# Design review: a minibinder against a Planctomycetia recombinase domain protein

The target, a resolvase/invertase-type recombinase catalytic domain-containing protein from Planctomycetia: MSLTPQVLLSINLPSCRTLRNDASPARNEIKDRLLRELENNDFAACWIVHDQRLENTAEIAQLSDASQEVSVYLNVTTSPNQRAALSTQLTNLTERSRKLGVRVTTLSTNQKIDEGNLNLLVRNRMSMVNQYCGIQKTLRSIKSLEPSSLRFGIWEVPAPLQWTKQISNPVGELILKSAMRFQSKRPFQHIQIDIQSILNNKTSVNKIARLLRSLNRMREQGKIEVTPIRSAAIVLRQLQFKQSNHIPAA

The starting minibinder, 92 residues long: SVTISRPGERLDVGRLRARIEPADEDDDDEDGDRVLFIENRRGEILFMQVLDKATEVEVEADDGRLRARIILVNPRSGRRLTIDLEFSDDDD

A model of the two together, with the target as the first chain:
Amino acid sequence: MSLTPQVLLSINLPSCRTLRNDASPARNEIKDRLLRELENNDFAACWIVHDQRLENTAEIAQLSDASQEVSVYLNVTTSPNQRAALSTQLTNLTERSRKLGVRVTTLSTNQKIDEGNLNLLVRNRMSMVNQYCGIQKTLRSIKSLEPSSLRFGIWEVPAPLQWTKQISNPVGELILKSAMRFQSKRPFQHIQIDIQSILNNKTSVNKIARLLRSLNRMREQGKIEVTPIRSAAIVLRQLQFKQSNHIPAA
Amino acid sequence: SVTISRPGERLDVGRLRARIEPADEDDDDEDGDRVLFIENRRGEILFMQVLDKATEVEVEADDGRLRARIILVNPRSGRRLTIDLEFSDDDD
């Protein structure tokens, strides 16, 4: 394998409508600080906007102007009507995001999408699925940390390491830094930053900023690449080809 | 050798088809985002990727294979990442 290990960054951005009390100014300050830190390190993260109507148009423009990837959390139904409901949800999302001048190519959801409905993602130009974007989603198994090919060239993003939960104390921070050094030998890592955890004082934005700078040092040393989720399908296809070259049947 | 790089272009090699289309169904411009599809002759999509306007793409046919070169460009830093892909209609 000739590809440098890839790190995919995502950020859970809670909706102002779901925040309590006066948390919106603090949320916005954290968002602005993370954007500055991403810019300083020349990183693009996938921002998971928890508002499927994309009503905060200034915020979406801010993310797009900063060359960040915008993804949207979509509450996919599990009813017998998943296909009809999902078709409507994706059409509305695509039309809304187009009007805002933003292209969403990563679908974020905590629900499985039935295999028979994956063609709806193709119709709406969704090439990546992130099924681990919820705060309460737990790691299912070590195997879920690997990327997974679905259908139609669509890929599932590997289950994330939740940075904000893992660096809530000094011991956890040391363990995470050690894990990043060993994890840099894996072809893909998904690292998720959860703004709600920062708002709840489980960690600080300063600790996240230091870890982003550590990632940049690793990239400068040639140990990793930091790749937007929207581009991961290209790298995943190349890795799939090189790792599992077809051997003609005897 | 035949290559494609622009929206509306198609290239057939054996049982494979590469096609590049505008990402928006309204042809708002050929300098916008595009989608690269690689399909087999049964119509199954093997690969789909939206390519933003800064991304460079070139697909060529070579001896029963499709080869795609994709260059991802960071618009702020100019940092480039070249990725070469290959597709064959008989790899299954």
């Amino acid at each position: 394998m000739s590809l440098t290990p890839q790190v995919l960054l995502s950020i859970n951005l809670p909706s102002c409508r779901t925040l309590r009390n006066d948390a919106s100014p603090a949320r916005n300050e954290i968002k602005d600080r993370l954007l500055r830190e991403l810019e300083n390190n020349d990183f693009a993260a996938c921002w998971i906007v928890h508002d499927q109507r994309l009503e905060n148009t200034a915020e979406i423009a801010q993310l797009s102007d900063a060359s960040q990837e915008v993804s949207v959390y979509l509450n996919v139904t599990t009813s017998p009507n998943q296909r009809a409901a999902l078709s409507t949800q994706l059409t509305n999302l695509t039309e809304r995001s187009r009007k805002l001048g933003v292209r969403v190519t990563t679908l974020s959801t905590n629900q499985k999408i039935d295999e028979g409905n994956l063609n709806l993602l193709v119709r709406n130009r969704m090439s990546m699925v992130n099924q681990y974007c919820g705060i309460q989603k737990t790691l299912r198994s070590i195997k879920s940390l690997e990327p997974s090919s679905l259908r139609f060239g669509i890929w599932e993003v590997p289950a994330p390491l939740q940075w904000t939960k893992q660096i809530s104390n000094p011991v956890g921070e040391l363990i995470l830094k050690s894990a990043m050094r060993f994890q840099s030998k894996r072809p893909f890592q998904h690292i998720q930053i959860d703004i709600q955890s920062i708002l709840n004082n489980k960690t600080s934005v300063n600790k996240i900023a230091r870890l982003l700078r550590s990632l940049n040092r690793m990239r400068e040393q040639g140990k990793i690449e930091v790749t937007p989720i929207r581009s991961a399908a290209i790298v995943l296809r190349q890795l799939q080809f090189k790792q599992s070259n077809h051997i003609p049947a005897a | 050798s035949v290559t494609i790089s622009r929206p509306g272009e198609r290239l057939d090699v054996g049982r494979l088809r590469a096609r590049i289309e505008p990402a928006d169904e309204d042809d708002d411009d050929e300098d916008g985002d595009r989608v690269l599809f690689i399909e087999n002759r049964r119509g199954e999509i093997l690969f789909m990727q939206v390519l933003d306007k800064a991304t460079e793409v070139e697909v060529e046919a070579d001896d029963g294979r499709l080869r795609a070169r994709i260059i991802l460009v960071n618009p702020r830093s100019g940092r480039r990442l070249t990725i070469d892909l290959e597709f064959s209609d008989d790899d299954d």

The site included a basic patch at target Arg98 and Arg103, a partly hydrophobic surface around Val122 and Phe152, the acidic Asp42, and a helix bearing Ile234, Arg237, Gln238 and Phe241. The binder met it mainly with strands 5 and 8 and several loops.

All structures and binding outcomes here came from computation, not measurement. Each variant was made from, and compared with, the baseline, meaning the best binder up to that point.

## Strand 8 and the target helix

The first variant, p.Glu86Ala with p.Asp90Pro, left predicted affinity about the same. In strand 8, binder Glu86 had rested against target Phe241, which alanine only grazed, while loop position 90 made no lasting contact as either residue. The glutamate's packing therefore seemed dispensable, and the starting design remained the baseline.

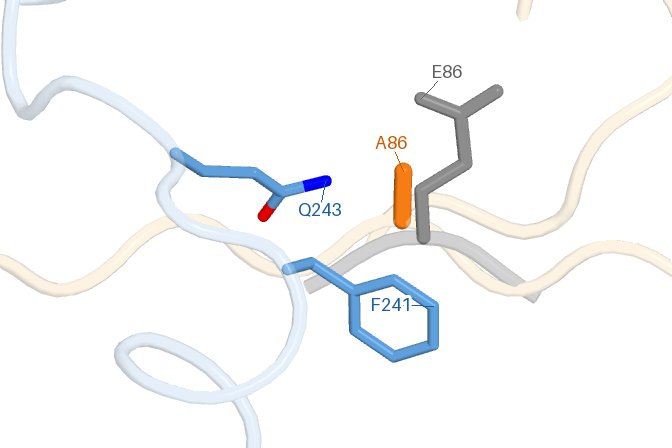
Binder p.Glu86Ala near target Phe241 and Gln243, with the old side chain in gray, the new one in orange and target residues in blue. Only one of the repeated predictions is pictured each time, with dashes for its possible hydrogen bonds; only those that persist from model to model count as bonds in the text.

With p.Leu81Gln, also in strand 8, predicted affinity rose. Leucine had made no steady contact, whereas glutamine brushed target Gln6, Thr227 and Val235. Elsewhere, binder Glu86 gained a backbone hydrogen bond to target Arg237, and binder Arg79 lost its salt bridge to target Glu225. A polar tip may suit this partly polar spot, though such light contacts explain little. This variant became the baseline.

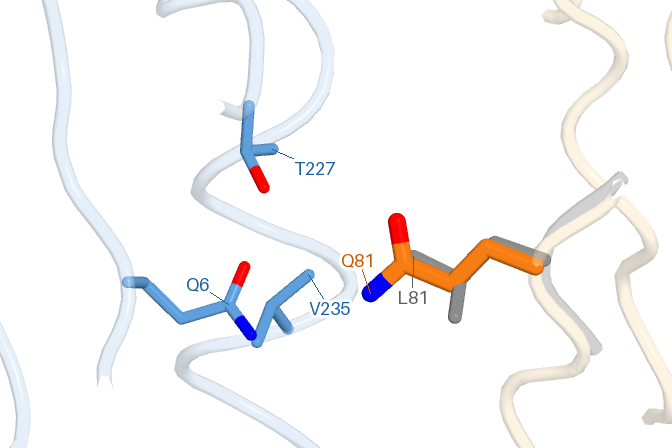
Binder p.Leu81Gln with target Gln6, Thr227 and Val235.

## The patch around target Arg103

Combining p.Asp33Asn and p.Val35Gly was predicted to destabilize the complex severely. The binder's loop residue Asp33 had formed a salt bridge with target Arg103, which the neutral asparagine scarcely reached. In strand 4, glycine gave up valine's packing against target Arg125 and may also have loosened the strand. Either mutation could have been responsible, and neither was kept.

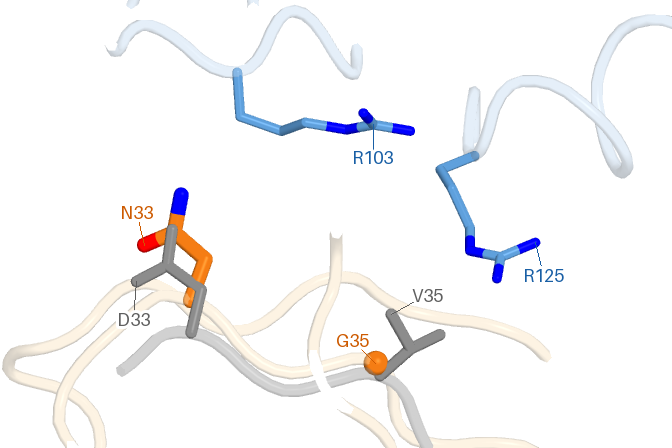
Binder p.Asp33Asn and p.Val35Gly with target Arg103 and Arg125.

Predicted affinity fell with the loop mutations p.Asp24Met and p.Asp26Lys. In the baseline, binder Asp24 paired with target Arg103, and binder Asp26 with target Arg98. Methionine lay against both arginines but could not match their charge, and lysine found no stable partner. Making the loop less acidic beside a basic patch was the likely cost.

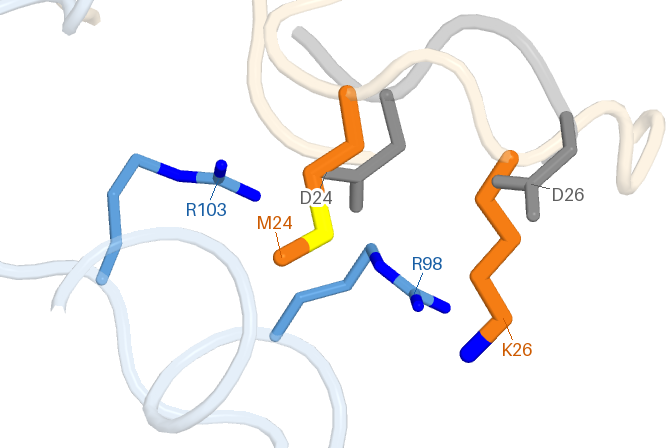
Binder p.Asp24Met and p.Asp26Lys with target Arg98 and Arg103.

The pair p.Asp24Gln and p.Leu46Phe was predicted to destabilize the complex. Glutamine traded the salt bridge to target Arg103 for packing against target Arg98. In strand 5, binder Leu46 had shared a backbone hydrogen bond with target Gly153, but phenylalanine only skimmed that residue and its neighbor Phe152. This again fitted a preference for an acid at binder position 24, although the two effects could not be separated.

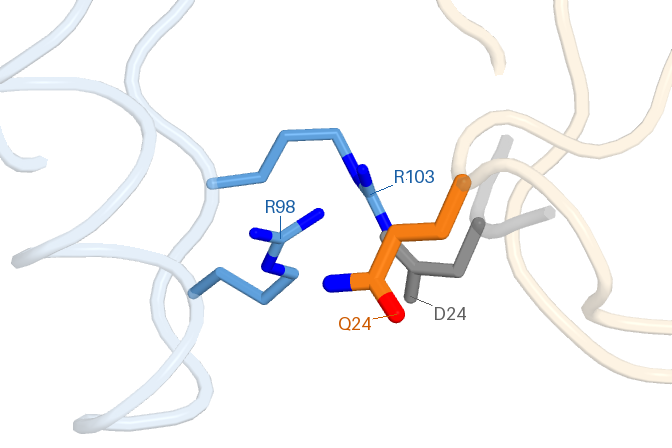
Binder p.Asp24Gln with target Arg98 and Arg103.

## Strand 8 and the preceding loop

On its own, p.Glu86Asp made predicted affinity fall sharply. The binder adopted a different pose, in which position 86 lost its backbone hydrogen bond to target Arg237 and its packing on Phe241, and merely grazed target Ala250. Because alanine had been tolerated in an earlier background, lost side-chain packing was an unlikely full explanation. Aspartate's poor fit to β-strands may have contributed.

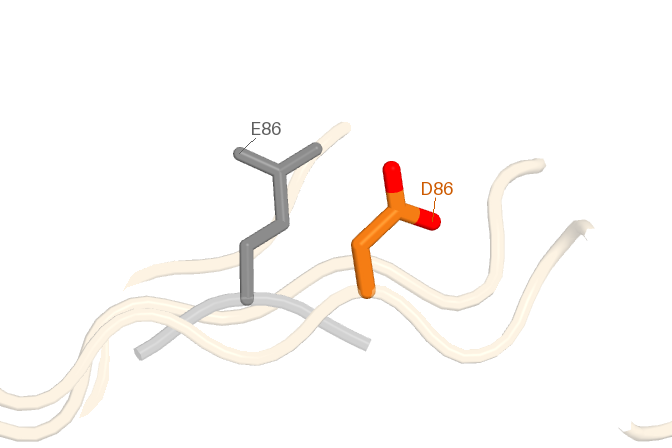
Binder p.Glu86Asp, with the old binder superimposed on the new pose.

A variant carrying p.Arg76Asp and p.Glu86Thr was predicted to destabilize the complex greatly. The binder's loop residue Arg76 had formed a salt bridge with target Glu39, while aspartate made only faint contact with target Ser67. Threonine preserved the backbone bond to target Arg237. The charge reversal beside an acidic surface was thus the likelier cause, though it was not tested alone.

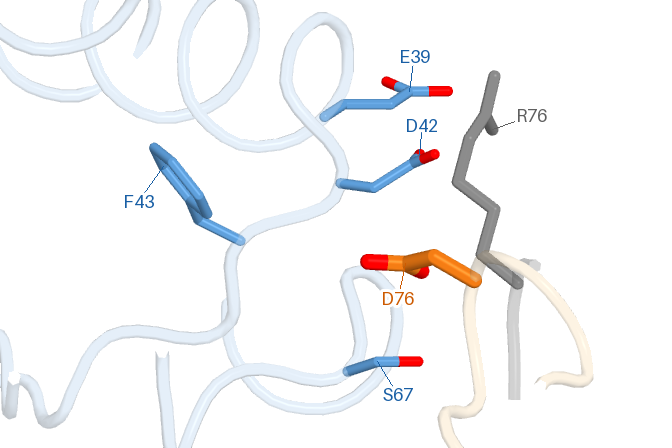
Binder p.Arg76Asp with target Glu39, Asp42, Phe43 and Ser67.

## Strand 5 and the surface around target Val122

The mutation p.Met48Phe was predicted to stabilize the complex. Methionine in strand 5 had lain against target Val122 and Arg125. Phenylalanine kept both and also reached target Met126, Ser127 and Ile154, suggesting that a broad, rigid ring covered this surface better than a flexible chain. It joined Gln81 in the baseline.

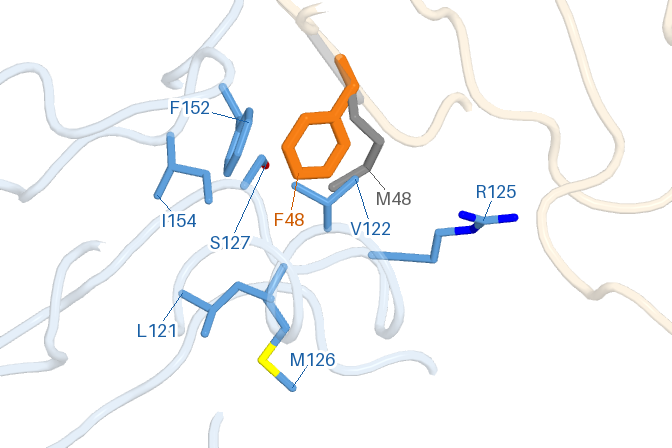
Binder p.Met48Phe among target Val122, Arg125, Met126, Ser127 and Ile154.

When p.Phe48Leu was paired with p.Ser77His, predicted affinity fell steeply. Leucine retained only target Val122 and Ser127 from the ring's contacts. In the loop, histidine kept serine's hydrogen bond to target Asp42, but neighboring binder Arg76 switched its salt bridge from target Glu39 to Asp42. Reduced coverage at position 48 was a plausible cause, as was the rearranged loop.

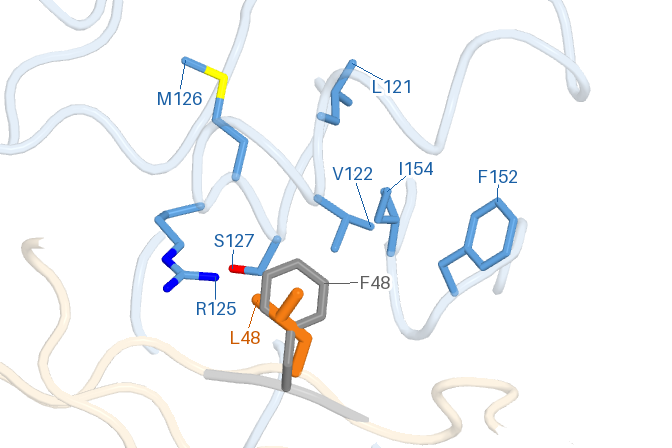
Binder p.Phe48Leu among target Val122, Arg125, Met126, Ser127 and Ile154.

## Along strands 7 and 8

Predicted affinity was essentially unchanged by p.Asp84Thr. This strand 8 position bonded to target Gln238 through its backbone, which threonine could do as readily as aspartate. The baseline kept Asp84.

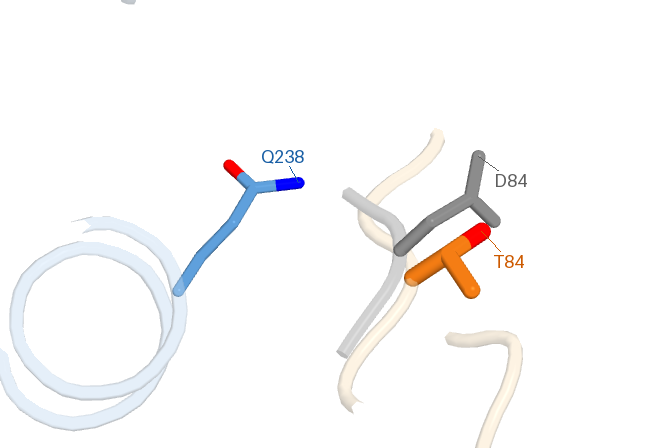
Binder p.Asp84Thr with target Gln238.

For p.Phe87Tyr, predicted affinity fell heavily, and the binder could not be placed with confidence. In strand 8, binder Phe87 had packed against target Arg237. The added hydroxyl may have been hard to accommodate, but without a reliable pose the contacts could not explain the result.

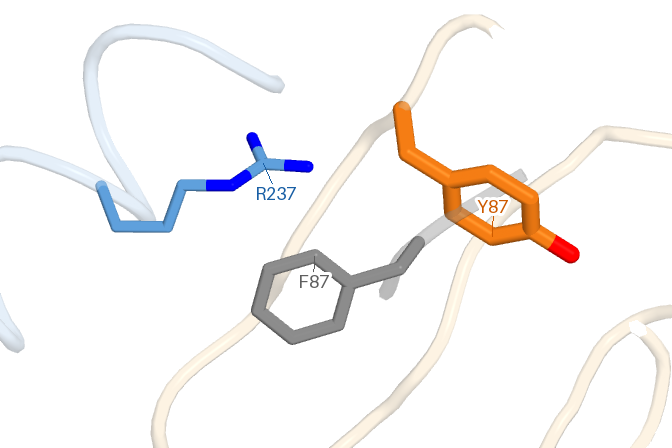
Binder p.Phe87Tyr with target Arg237, the variant superimposed on the earlier design's pose.

The charge reversal p.Arg79Glu in strand 8 was predicted to destabilize the complex strongly. In this baseline, binder Arg79 formed a salt bridge with target Asp42 while lying against the like-charged target Arg219. Glutamate held neither, and the links from binder Asn74 to target Asp42 and from binder Arg76 to target Glu39 also disappeared. The target's acids apparently mattered more here than its nearby arginine.

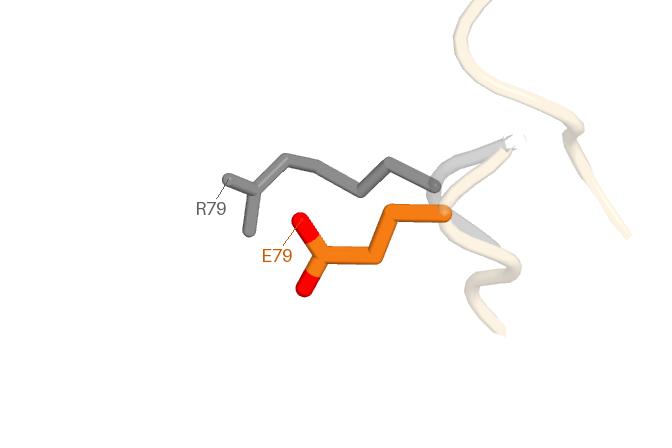
Binder p.Arg79Glu, with the old binder superimposed on the new pose.

With p.Arg65Ser in strand 7, predicted affinity held roughly steady. Neither side chain engaged the target consistently, which probably explained the indifference. The mutation was not carried forward.

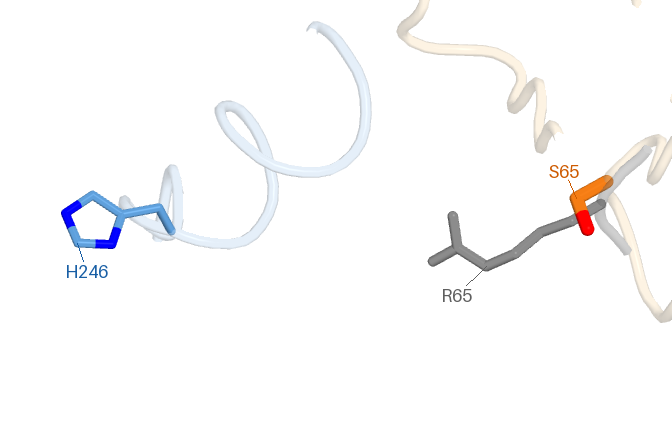
Binder p.Arg65Ser with target His246.

## Around target Ile234 and Val235

Predicted affinity rose when p.Gln49Asn and p.Ile83Val were made together. In strand 5, asparagine stayed against target Ile234 but lost glutamine's hydrogen bond to the backbone of target Arg230. In strand 8, valine kept isoleucine's contacts with target Ile234 and Gln238 and added Val235.

Nearby, binder Phe48 gained packing and a backbone-to-backbone hydrogen bond with target Phe152 while losing touch with Met126, and binder Glu44 lost a salt bridge to target Arg151. The shorter side chains may have let the sheet settle differently, but neither could be credited alone. Both entered the baseline.

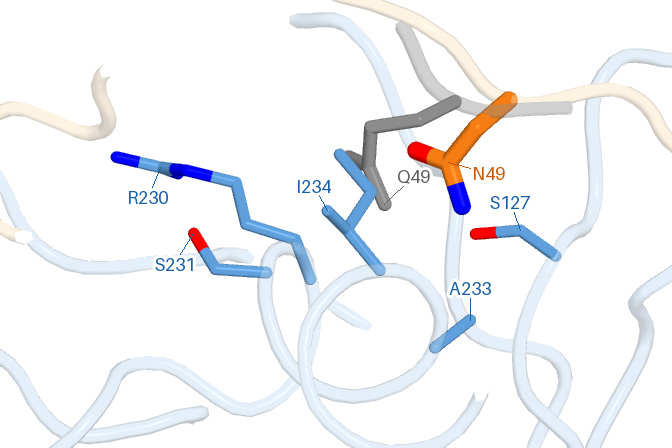
Binder p.Gln49Asn with target Ser127, Arg230, Ser231, Ala233 and Ile234.

Introducing p.Gln81Tyr made little difference to predicted affinity. Tyrosine packed against target Leu3 and Val235, which glutamine had only brushed, but binder Val83 lost its own contact with target Val235. The gain and loss may have cancelled, and the binder kept Gln81.

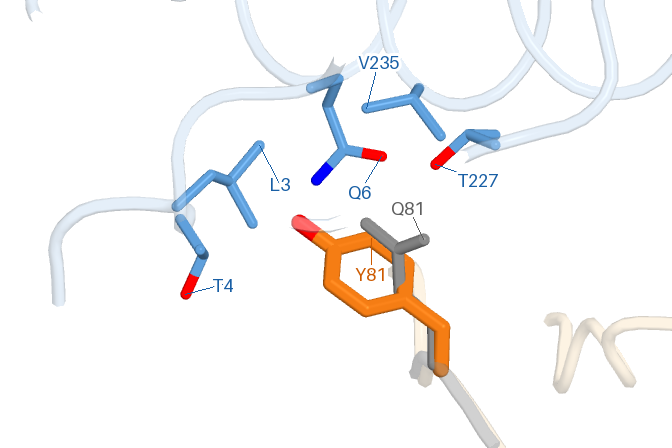
Binder p.Gln81Tyr with target Leu3, Thr4, Gln6, Thr227 and Val235.

## The whole interface

The best design carried p.Met48Phe, p.Gln49Asn, p.Leu81Gln and p.Ile83Val. Its predicted affinity was far above that of the starting binder, and its interface was modelled with confidence.

Its sequence: SVTISRPGERLDVGRLRARIEPADEDDDDEDGDRVLFIENRRGEILFFNVLDKATEVEVEADDGRLRARIILVNPRSGRRQTVDLEFSDDDD

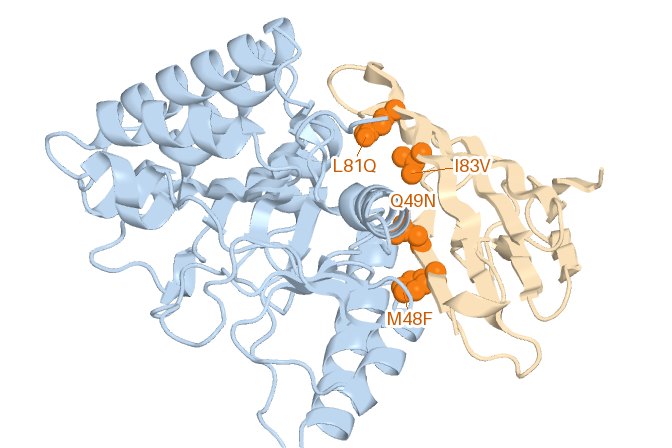
The final complex, with the target in pale blue, the binder in pale orange and side chains that differ from the start as orange spheres.

The predictions favored a binder with Phe48 spread over the surface around target Val122 and Ile154, and Phe87 against target Arg237. They also favored binder Asn49 and Val83, as a pair, beside target Ile234, and glutamine or tyrosine over leucine at binder position 81. Binder positions 84 and 86 hydrogen-bonded to the target helix through their backbones and allowed some side-chain variation.

Around this core, the predictions favored matched charges: binder Asp24 and Asp33 toward target Arg103, and binder Arg76 and Arg79 toward target Glu39, Asp42 and Glu225. Of these, only Arg79 was tested alone. The clearest binder substitutions to avoid were glutamate at 79, aspartate at 86 and tyrosine at 87. Paired mutations also argued, less directly, against removing the loop acids or placing glycine at 35, leucine at 48 or aspartate at 76.